Student: The site on this target, a carrier domain-containing protein from Streptomyces, mixes greasy helical surface with charged side chains and loops. How does a small binder cover the nonpolar parts without stranding polar groups away from water?

Tutor: We can explore that by editing a 63-residue minibinder, comparing each variant with the best design so far, the current lead. All structures and binding effects here are computed, and none is measured.

Student: Here is the target: MTDRAETATVTAEGAADGTAPGPDPVEEAARAWWIRVASPDGAPPAPDADFFAVGCTSLQAVMVTGGISEDLDEEVPVRLLLQNSRYGAFVTALRAFLATPDDEATDPGRPAW

And here is the starting binder: SSEDEEDEFVEETAEELAEAVRLMREEGISEDRIKKNLISAAEFLAPNDELARKIYEKVMSLL

Modelled complex:
């Protein structure tokens, strides 16, 4: 007695909404310090805003990365901003750096000099 | 002449970084984070390790 009569069940809906993530603490820290240092009007940066095009210098870059480092309790080398000076590129590089536990993501100890 | 250019670079860079250190202290950033950020900046901005060390030492003397 093989009985393969089964009822068709139709439930197929991938309403797989990813979650709109809530506040991302990495981007929140980056945005806050960028605004604090590079945006005197307090306007949030566009993704293509260039940190140096508005007249910021290495001094301001050091302040931004130092502040983010304190807020996140993570090392944030200033080269991330100096080499990725557009806001969106910087946030992307910062997330990638913090997600990667390699020599660049940790305190390397004293410099060789 | 080349040494003079290096000395001017070291002095100018160190003055700028020393001001950044003072501003980071005013913002309440911890000394450990400031030191690591300063070392990272000196290493990136200097063309070699000798000048990076000179910049770091000069910053310390200005603070």

How do they meet?

Tutor: The binder's first helix lies against the target's Leu59, Val62 and Met63, and the following loop meets target Gly66, Gly67 and Glu70. Its second helix runs past target Pro77, Val78 and Leu82, and both the second and third helices reach target Trp113.

Student: What happens with A20L, in the binder's first helix?

Tutor: Predicted affinity decreases. Binder Ala20 sits against target Leu59 and Val62, and with leucine the model cannot place the binder reliably. A methyl group may already fill the available space.

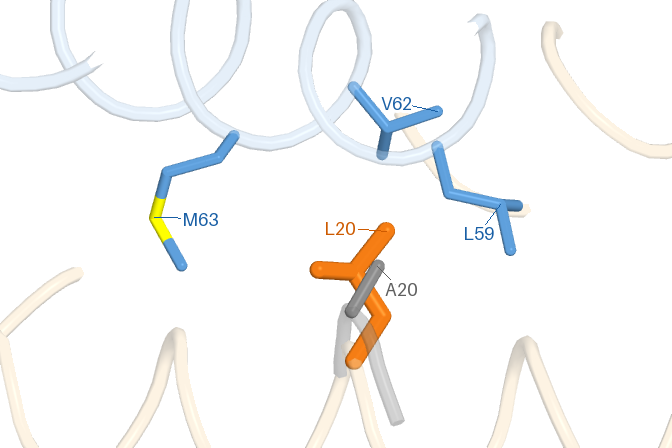
A20L beside target Leu59, Val62 and Met63, with the old side chain gray, the new one orange and target residues blue, as in all close-ups. Each close-up shows one of several predicted models, with close polar atoms joined by dashes; the text counts only contacts that most of the models share.

Student: And L17Y, a turn earlier?

Tutor: This variant is inferior by the score. Binder Leu17 only grazes target Val62, and the tyrosine version has no dependable docked arrangement. The larger, polar-tipped ring may disturb the binder's own packing, though that is a guess.

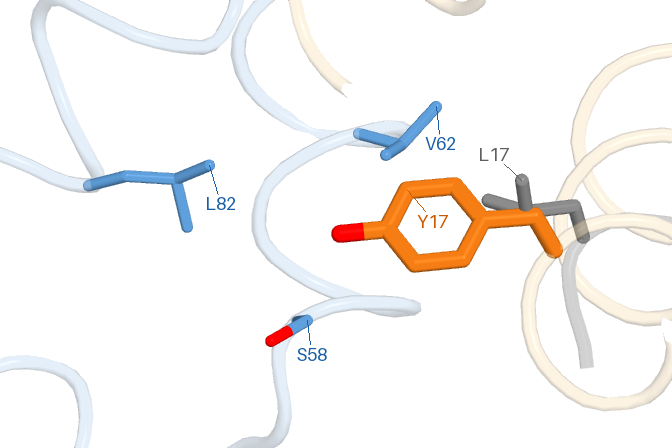
L17Y with target Ser58, Val62 and Leu82.

Student: How does F44L fare in the second helix?

Tutor: It underperforms in silico. Binder Phe44 rests against target Arg79, Leu82 and Gln83, whereas leucine leaves the binding geometry uncertain. A broad ring probably covers that leucine and the carbon stems of its polar neighbours better than a smaller, branched group.

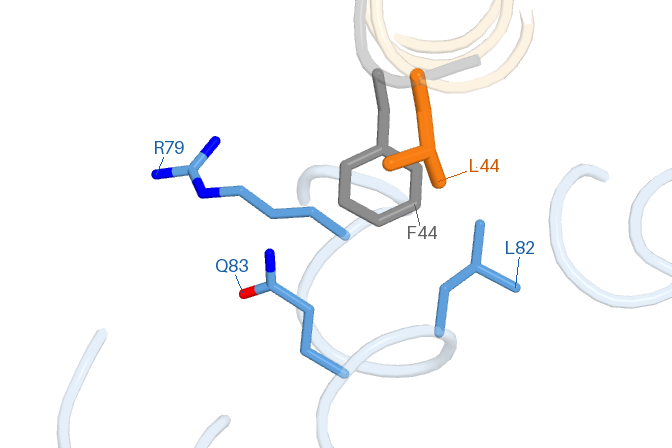
F44L with target Arg79, Leu82 and Gln83.

Student: What about K36M, which removes a charge from that helix?

Tutor: Predicted affinity is essentially unchanged, so the starting design remains the current lead. Binder Lys36 has no consistent partner, and methionine settles against target Glu75. A nonpolar touch on an acidic loop residue apparently adds little.

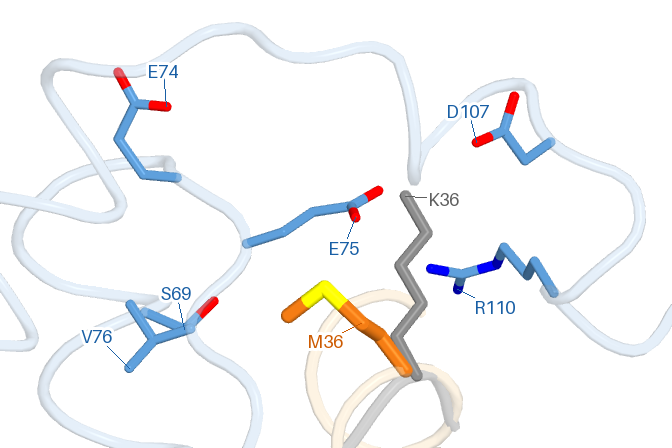
K36M with target residues including Glu74, Glu75 and Val76.

Student: And I39R, a turn further along?

Tutor: Predicted affinity increases greatly, and this variant becomes the current lead. Binder Ile39 contacts only target Trp113. Arginine keeps that contact, lies against target Arg110 and hydrogen-bonds to the backbone of target Pro111. Two positive charges are now close, but arginine's flat end can lie against other flat groups while donating hydrogen bonds, which may outweigh the repulsion. Elsewhere, binder Ile29 gains contact with target Trp33 and binder Ala41 with target Val78, while binder Asn37 leaves target Val62.

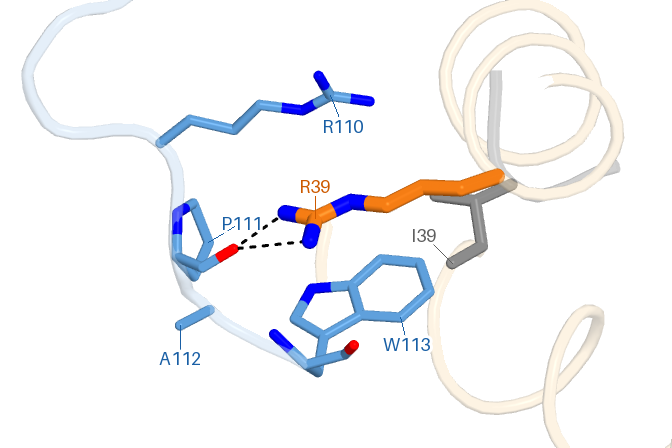
I39R with target Arg110, Pro111, Ala112 and Trp113.

Student: With Arg39 in place, what does K36R do?

Tutor: By the model, the variant is far less likely to bind. Binder Lys36 just brushes target Glu75, while arginine lies against it and forms a salt bridge. Binder Arg33 also rearranges, gaining bonds to target Ser69 and Glu70 but losing its backbone bond to target Asp73 and its contact with Glu74. Binder Ile29 parts from target Trp33. Those shifts might cost more than the bridge returns, but they don't clearly explain so large a drop.

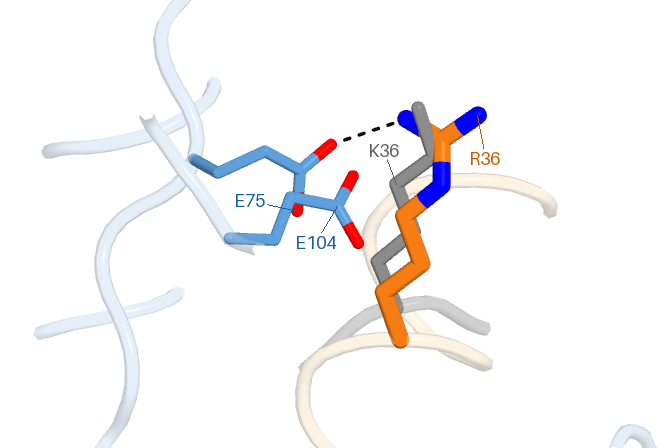
K36R with target Glu75 and Glu104.

Student: Back in the first helix, how does L23I compare?

Tutor: It is markedly inferior by the score. Binder Leu23 leans on target Met63, and with isoleucine no convincing complex emerges. The two are isomers, so shape is the likely issue: isoleucine branches next to the backbone, which alters its reach and suits a helix less well.

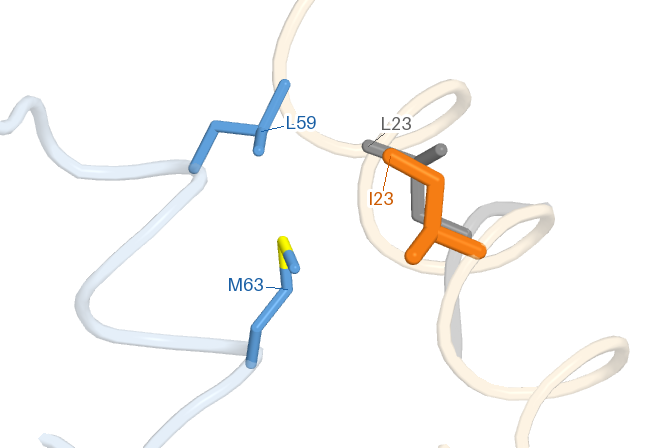
L23I with target Leu59 and Met63.

Student: What comes of R39P?

Tutor: Predicted affinity decreases sharply. Binder Arg39 engages target Arg110, Pro111 and Trp113, and with proline the model finds no trustworthy placement. Proline lacks arginine's reach and hydrogen-bond donors, and it probably strains the helix too.

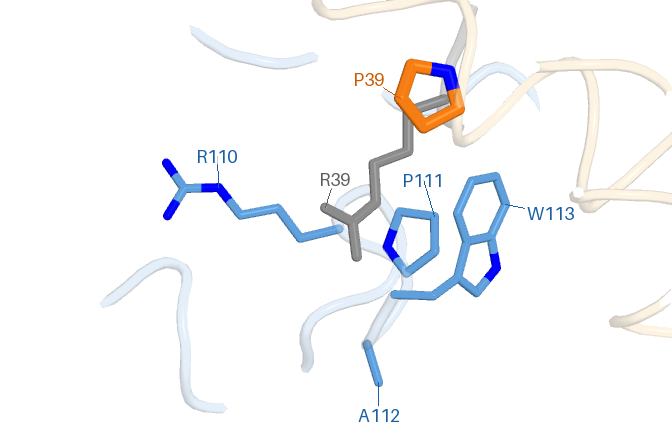
R39P with target Arg110, Pro111, Ala112 and Trp113.

Student: And A20S, which adds just a hydroxyl?

Tutor: The variant underperforms the current lead in silico. Binder Ser20 keeps alanine's contacts with target Leu59 and Val62 and adds a hydrogen bond to the Leu59 backbone, while binder Ala41 loses target Val78. That bond may not repay the cost of taking a hydroxyl out of water. Together with the leucine result, this suggests a spot suited to something both small and nonpolar.

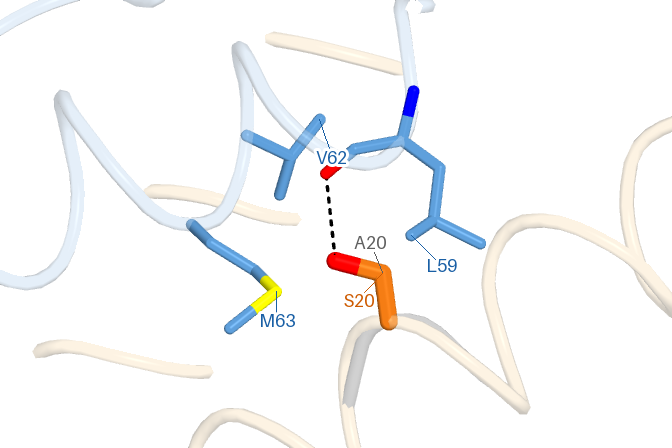
A20S with target Leu59, Val62 and Met63.

Student: What is predicted for A41I, in the second helix?

Tutor: Binding becomes much less likely, by the model. Binder Ala41 nestles against target Val78, and the isoleucine variant has no well-defined bound position. The extra bulk plausibly holds the helix away from the target.

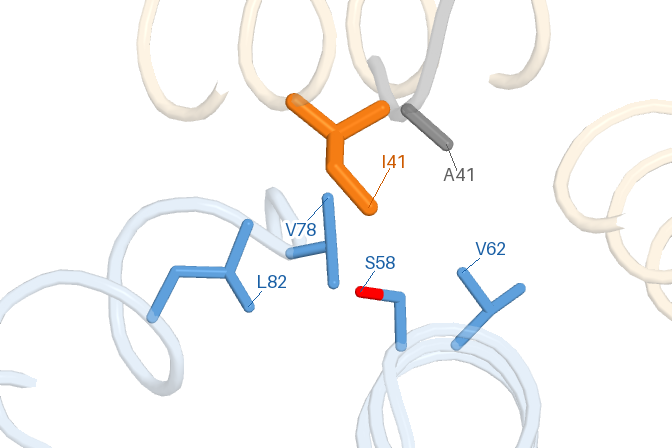
A41I with target Ser58, Val62, Val78 and Leu82.

Student: How about R39V?

Tutor: It underperforms by a wide margin in silico. Valine touches only target Pro111, giving up arginine's backbone hydrogen bond and its contacts with target Arg110 and Trp113. Among other shifts, binder Glu43 loses a salt bridge to target Arg110, and binder Lys36 gains one to target Glu75. Isoleucine, proline and valine all trail arginine, so length and hydrogen bonding seem to matter here.

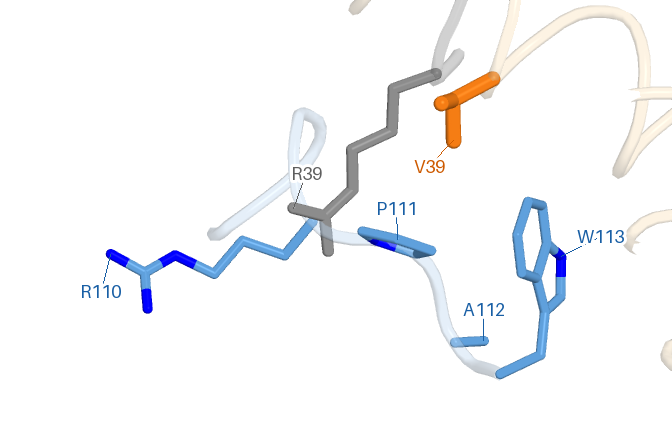
R39V with target Arg110, Pro111, Ala112 and Trp113.

Student: And L45F, toward the end of the second helix?

Tutor: This variant is superior by the score and takes over as the current lead, carrying both Arg39 and Phe45. Binder Leu45 makes no lasting contact with the target, whereas phenylalanine reaches target Ser58 and Leu82. The ring appears to fill spare room, extending the nonpolar surface beside binder Phe44.

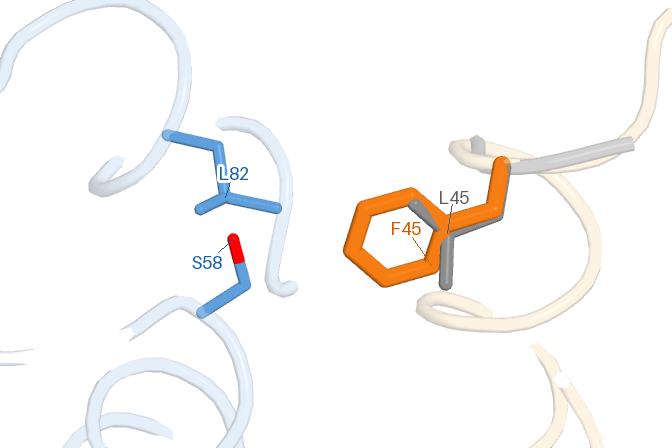
L45F with target Ser58 and Leu82.

Student: What does E16G do in the first helix?

Tutor: The variant is about level by the score, and the edit isn't kept. Binder Glu16 only skims target Leu59 in the current lead, as does glycine, so the side chain seems to contribute little. Binder Met24 loses target Val62 and binder Ala41 loses target Val78 at no evident cost, a warning against reading much into any one lost contact.

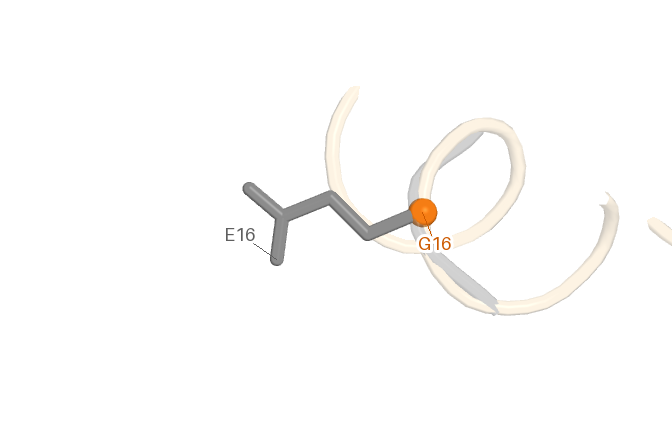
E16G, with no target residue close enough to be drawn.

Student: What about S40D, in the middle of the second helix?

Tutor: There is a large decrease in predicted affinity. Like binder Ser40, aspartate touches target Pro77 and hydrogen-bonds to the backbone of target Val78. Binder Glu43 gains target Trp113 and binder Ala41 loses Val78, but the contacts hardly account for the result. One possibility is that a charged carboxylate pays far more than a hydroxyl to shed its water here.

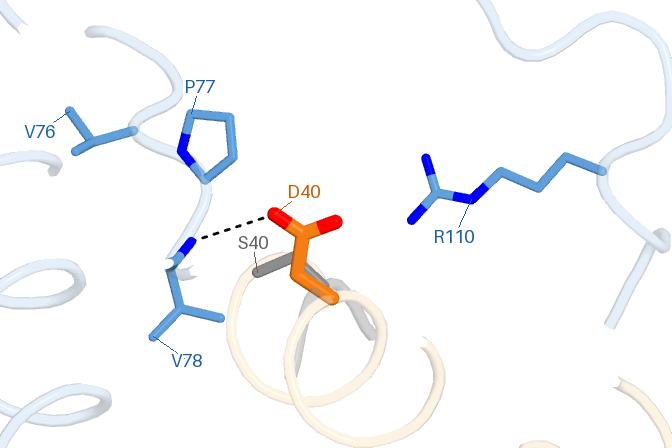
S40D with target Val76, Pro77, Val78 and Arg110.

Student: In the third helix, how does Y56F do?

Tutor: It performs on a par with the current lead in silico, so tyrosine stays. Either ring at binder position 56 lies against target Trp113, suggesting that the hydroxyl is dispensable.

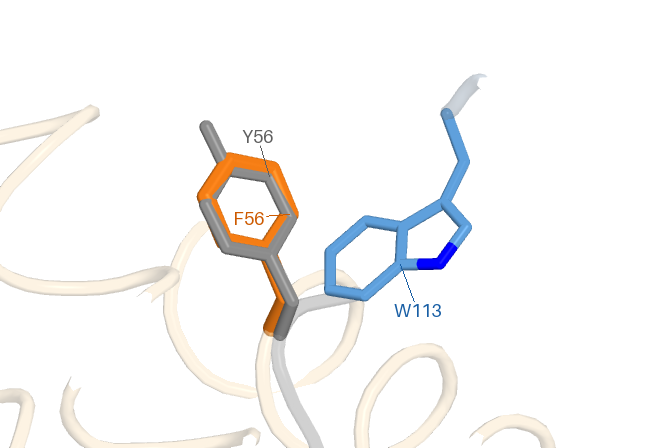
Y56F with target Trp113.

Student: And I29V, in the loop after the first helix?

Tutor: By the model, it is less likely to bind. Binder Ile29 spans target Gly66, Gly67 and Glu70, while valine reaches only Gly66. Glycines leave a shallow hollow on a helix, and isoleucine's extra carbon probably helps fill it.

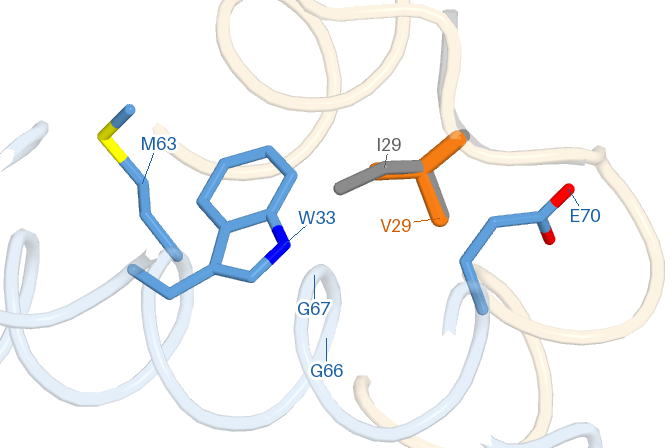
I29V with target residues including Gly66, Gly67 and Glu70.

Student: What follows from E43S, in the second helix?

Tutor: Predicted affinity decreases. Binder Glu43 forms a salt bridge with target Arg110; serine instead touches target Pro111 and hydrogen-bonds to target Trp113. Binder Arg39 also loses its contact with Arg110 and its bond to the Pro111 backbone, and binder Ala41 leaves target Val78. The glutamate may be what lets the two arginines sit together, by offsetting their charge.

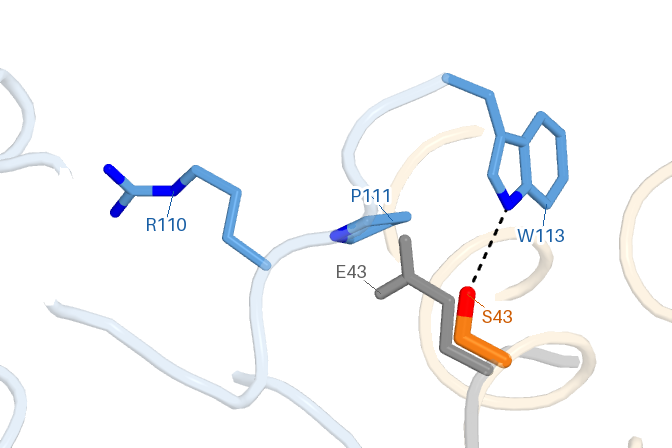
E43S with target Arg110, Pro111 and Trp113.

Student: How does Y56H compare?

Tutor: The result is inferior by the score. Histidine still meets target Trp113, as binder Tyr56 does, and binder Glu43 gains a contact there, so no missing contact explains it. Since phenylalanine is tolerated, histidine's smaller, more polar ring may simply cover the tryptophan less well.

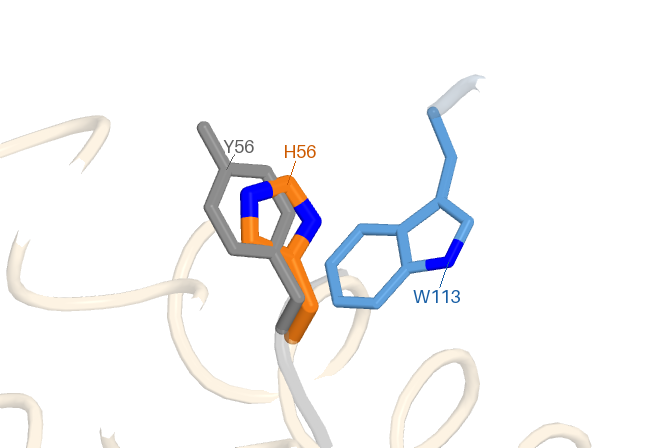
Y56H with target Trp113.

Student: Which design comes out best overall?

Tutor: The one carrying I39R and L45F. It is far superior to the start by the score, and its interface is predicted with confidence.

Its sequence is: SSEDEEDEFVEETAEELAEAVRLMREEGISEDRIKKNLRSAAEFFAPNDELARKIYEKVMSLL

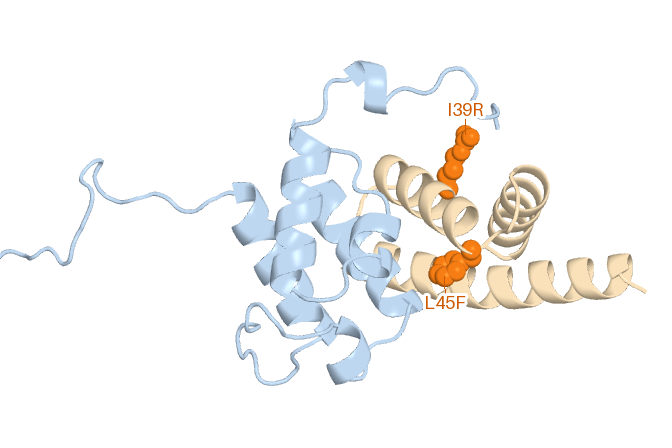
The whole final complex, with the target pale blue, the binder pale orange and the side chains that differ from the start as orange spheres.

Student: So what does this target want from a binder?

Tutor: The predictions favor closely fitted nonpolar groups along the target's helices. That means alanine at binder positions 20 and 41, Leu23 against target Met63, Ile29 over the target's glycines, and Phe44 and Phe45 around target Leu82.

Against the target's loops, they favor the long, hydrogen-bonding binder Arg39 beside target Arg110, Pro111 and Trp113, with binder Glu43 balancing the charge. Binder position 40 suits a small, neutral serine at the target Val78 backbone, and position 56 suits tyrosine or phenylalanine against target Trp113. Binder positions 16 and 36 seem to contribute little with their original side chains.

The predictions argue against bulk at binder positions 20 and 41, tyrosine at 17, isoleucine at 23, aspartate at 40, and smaller side chains at 29, 39, 43 and 44. They also argue against added polarity at 20, histidine at 56 and arginine at 36. A new hydrogen bond or salt bridge can accompany a fall in predicted affinity, so judge it by its surroundings and by what it displaces.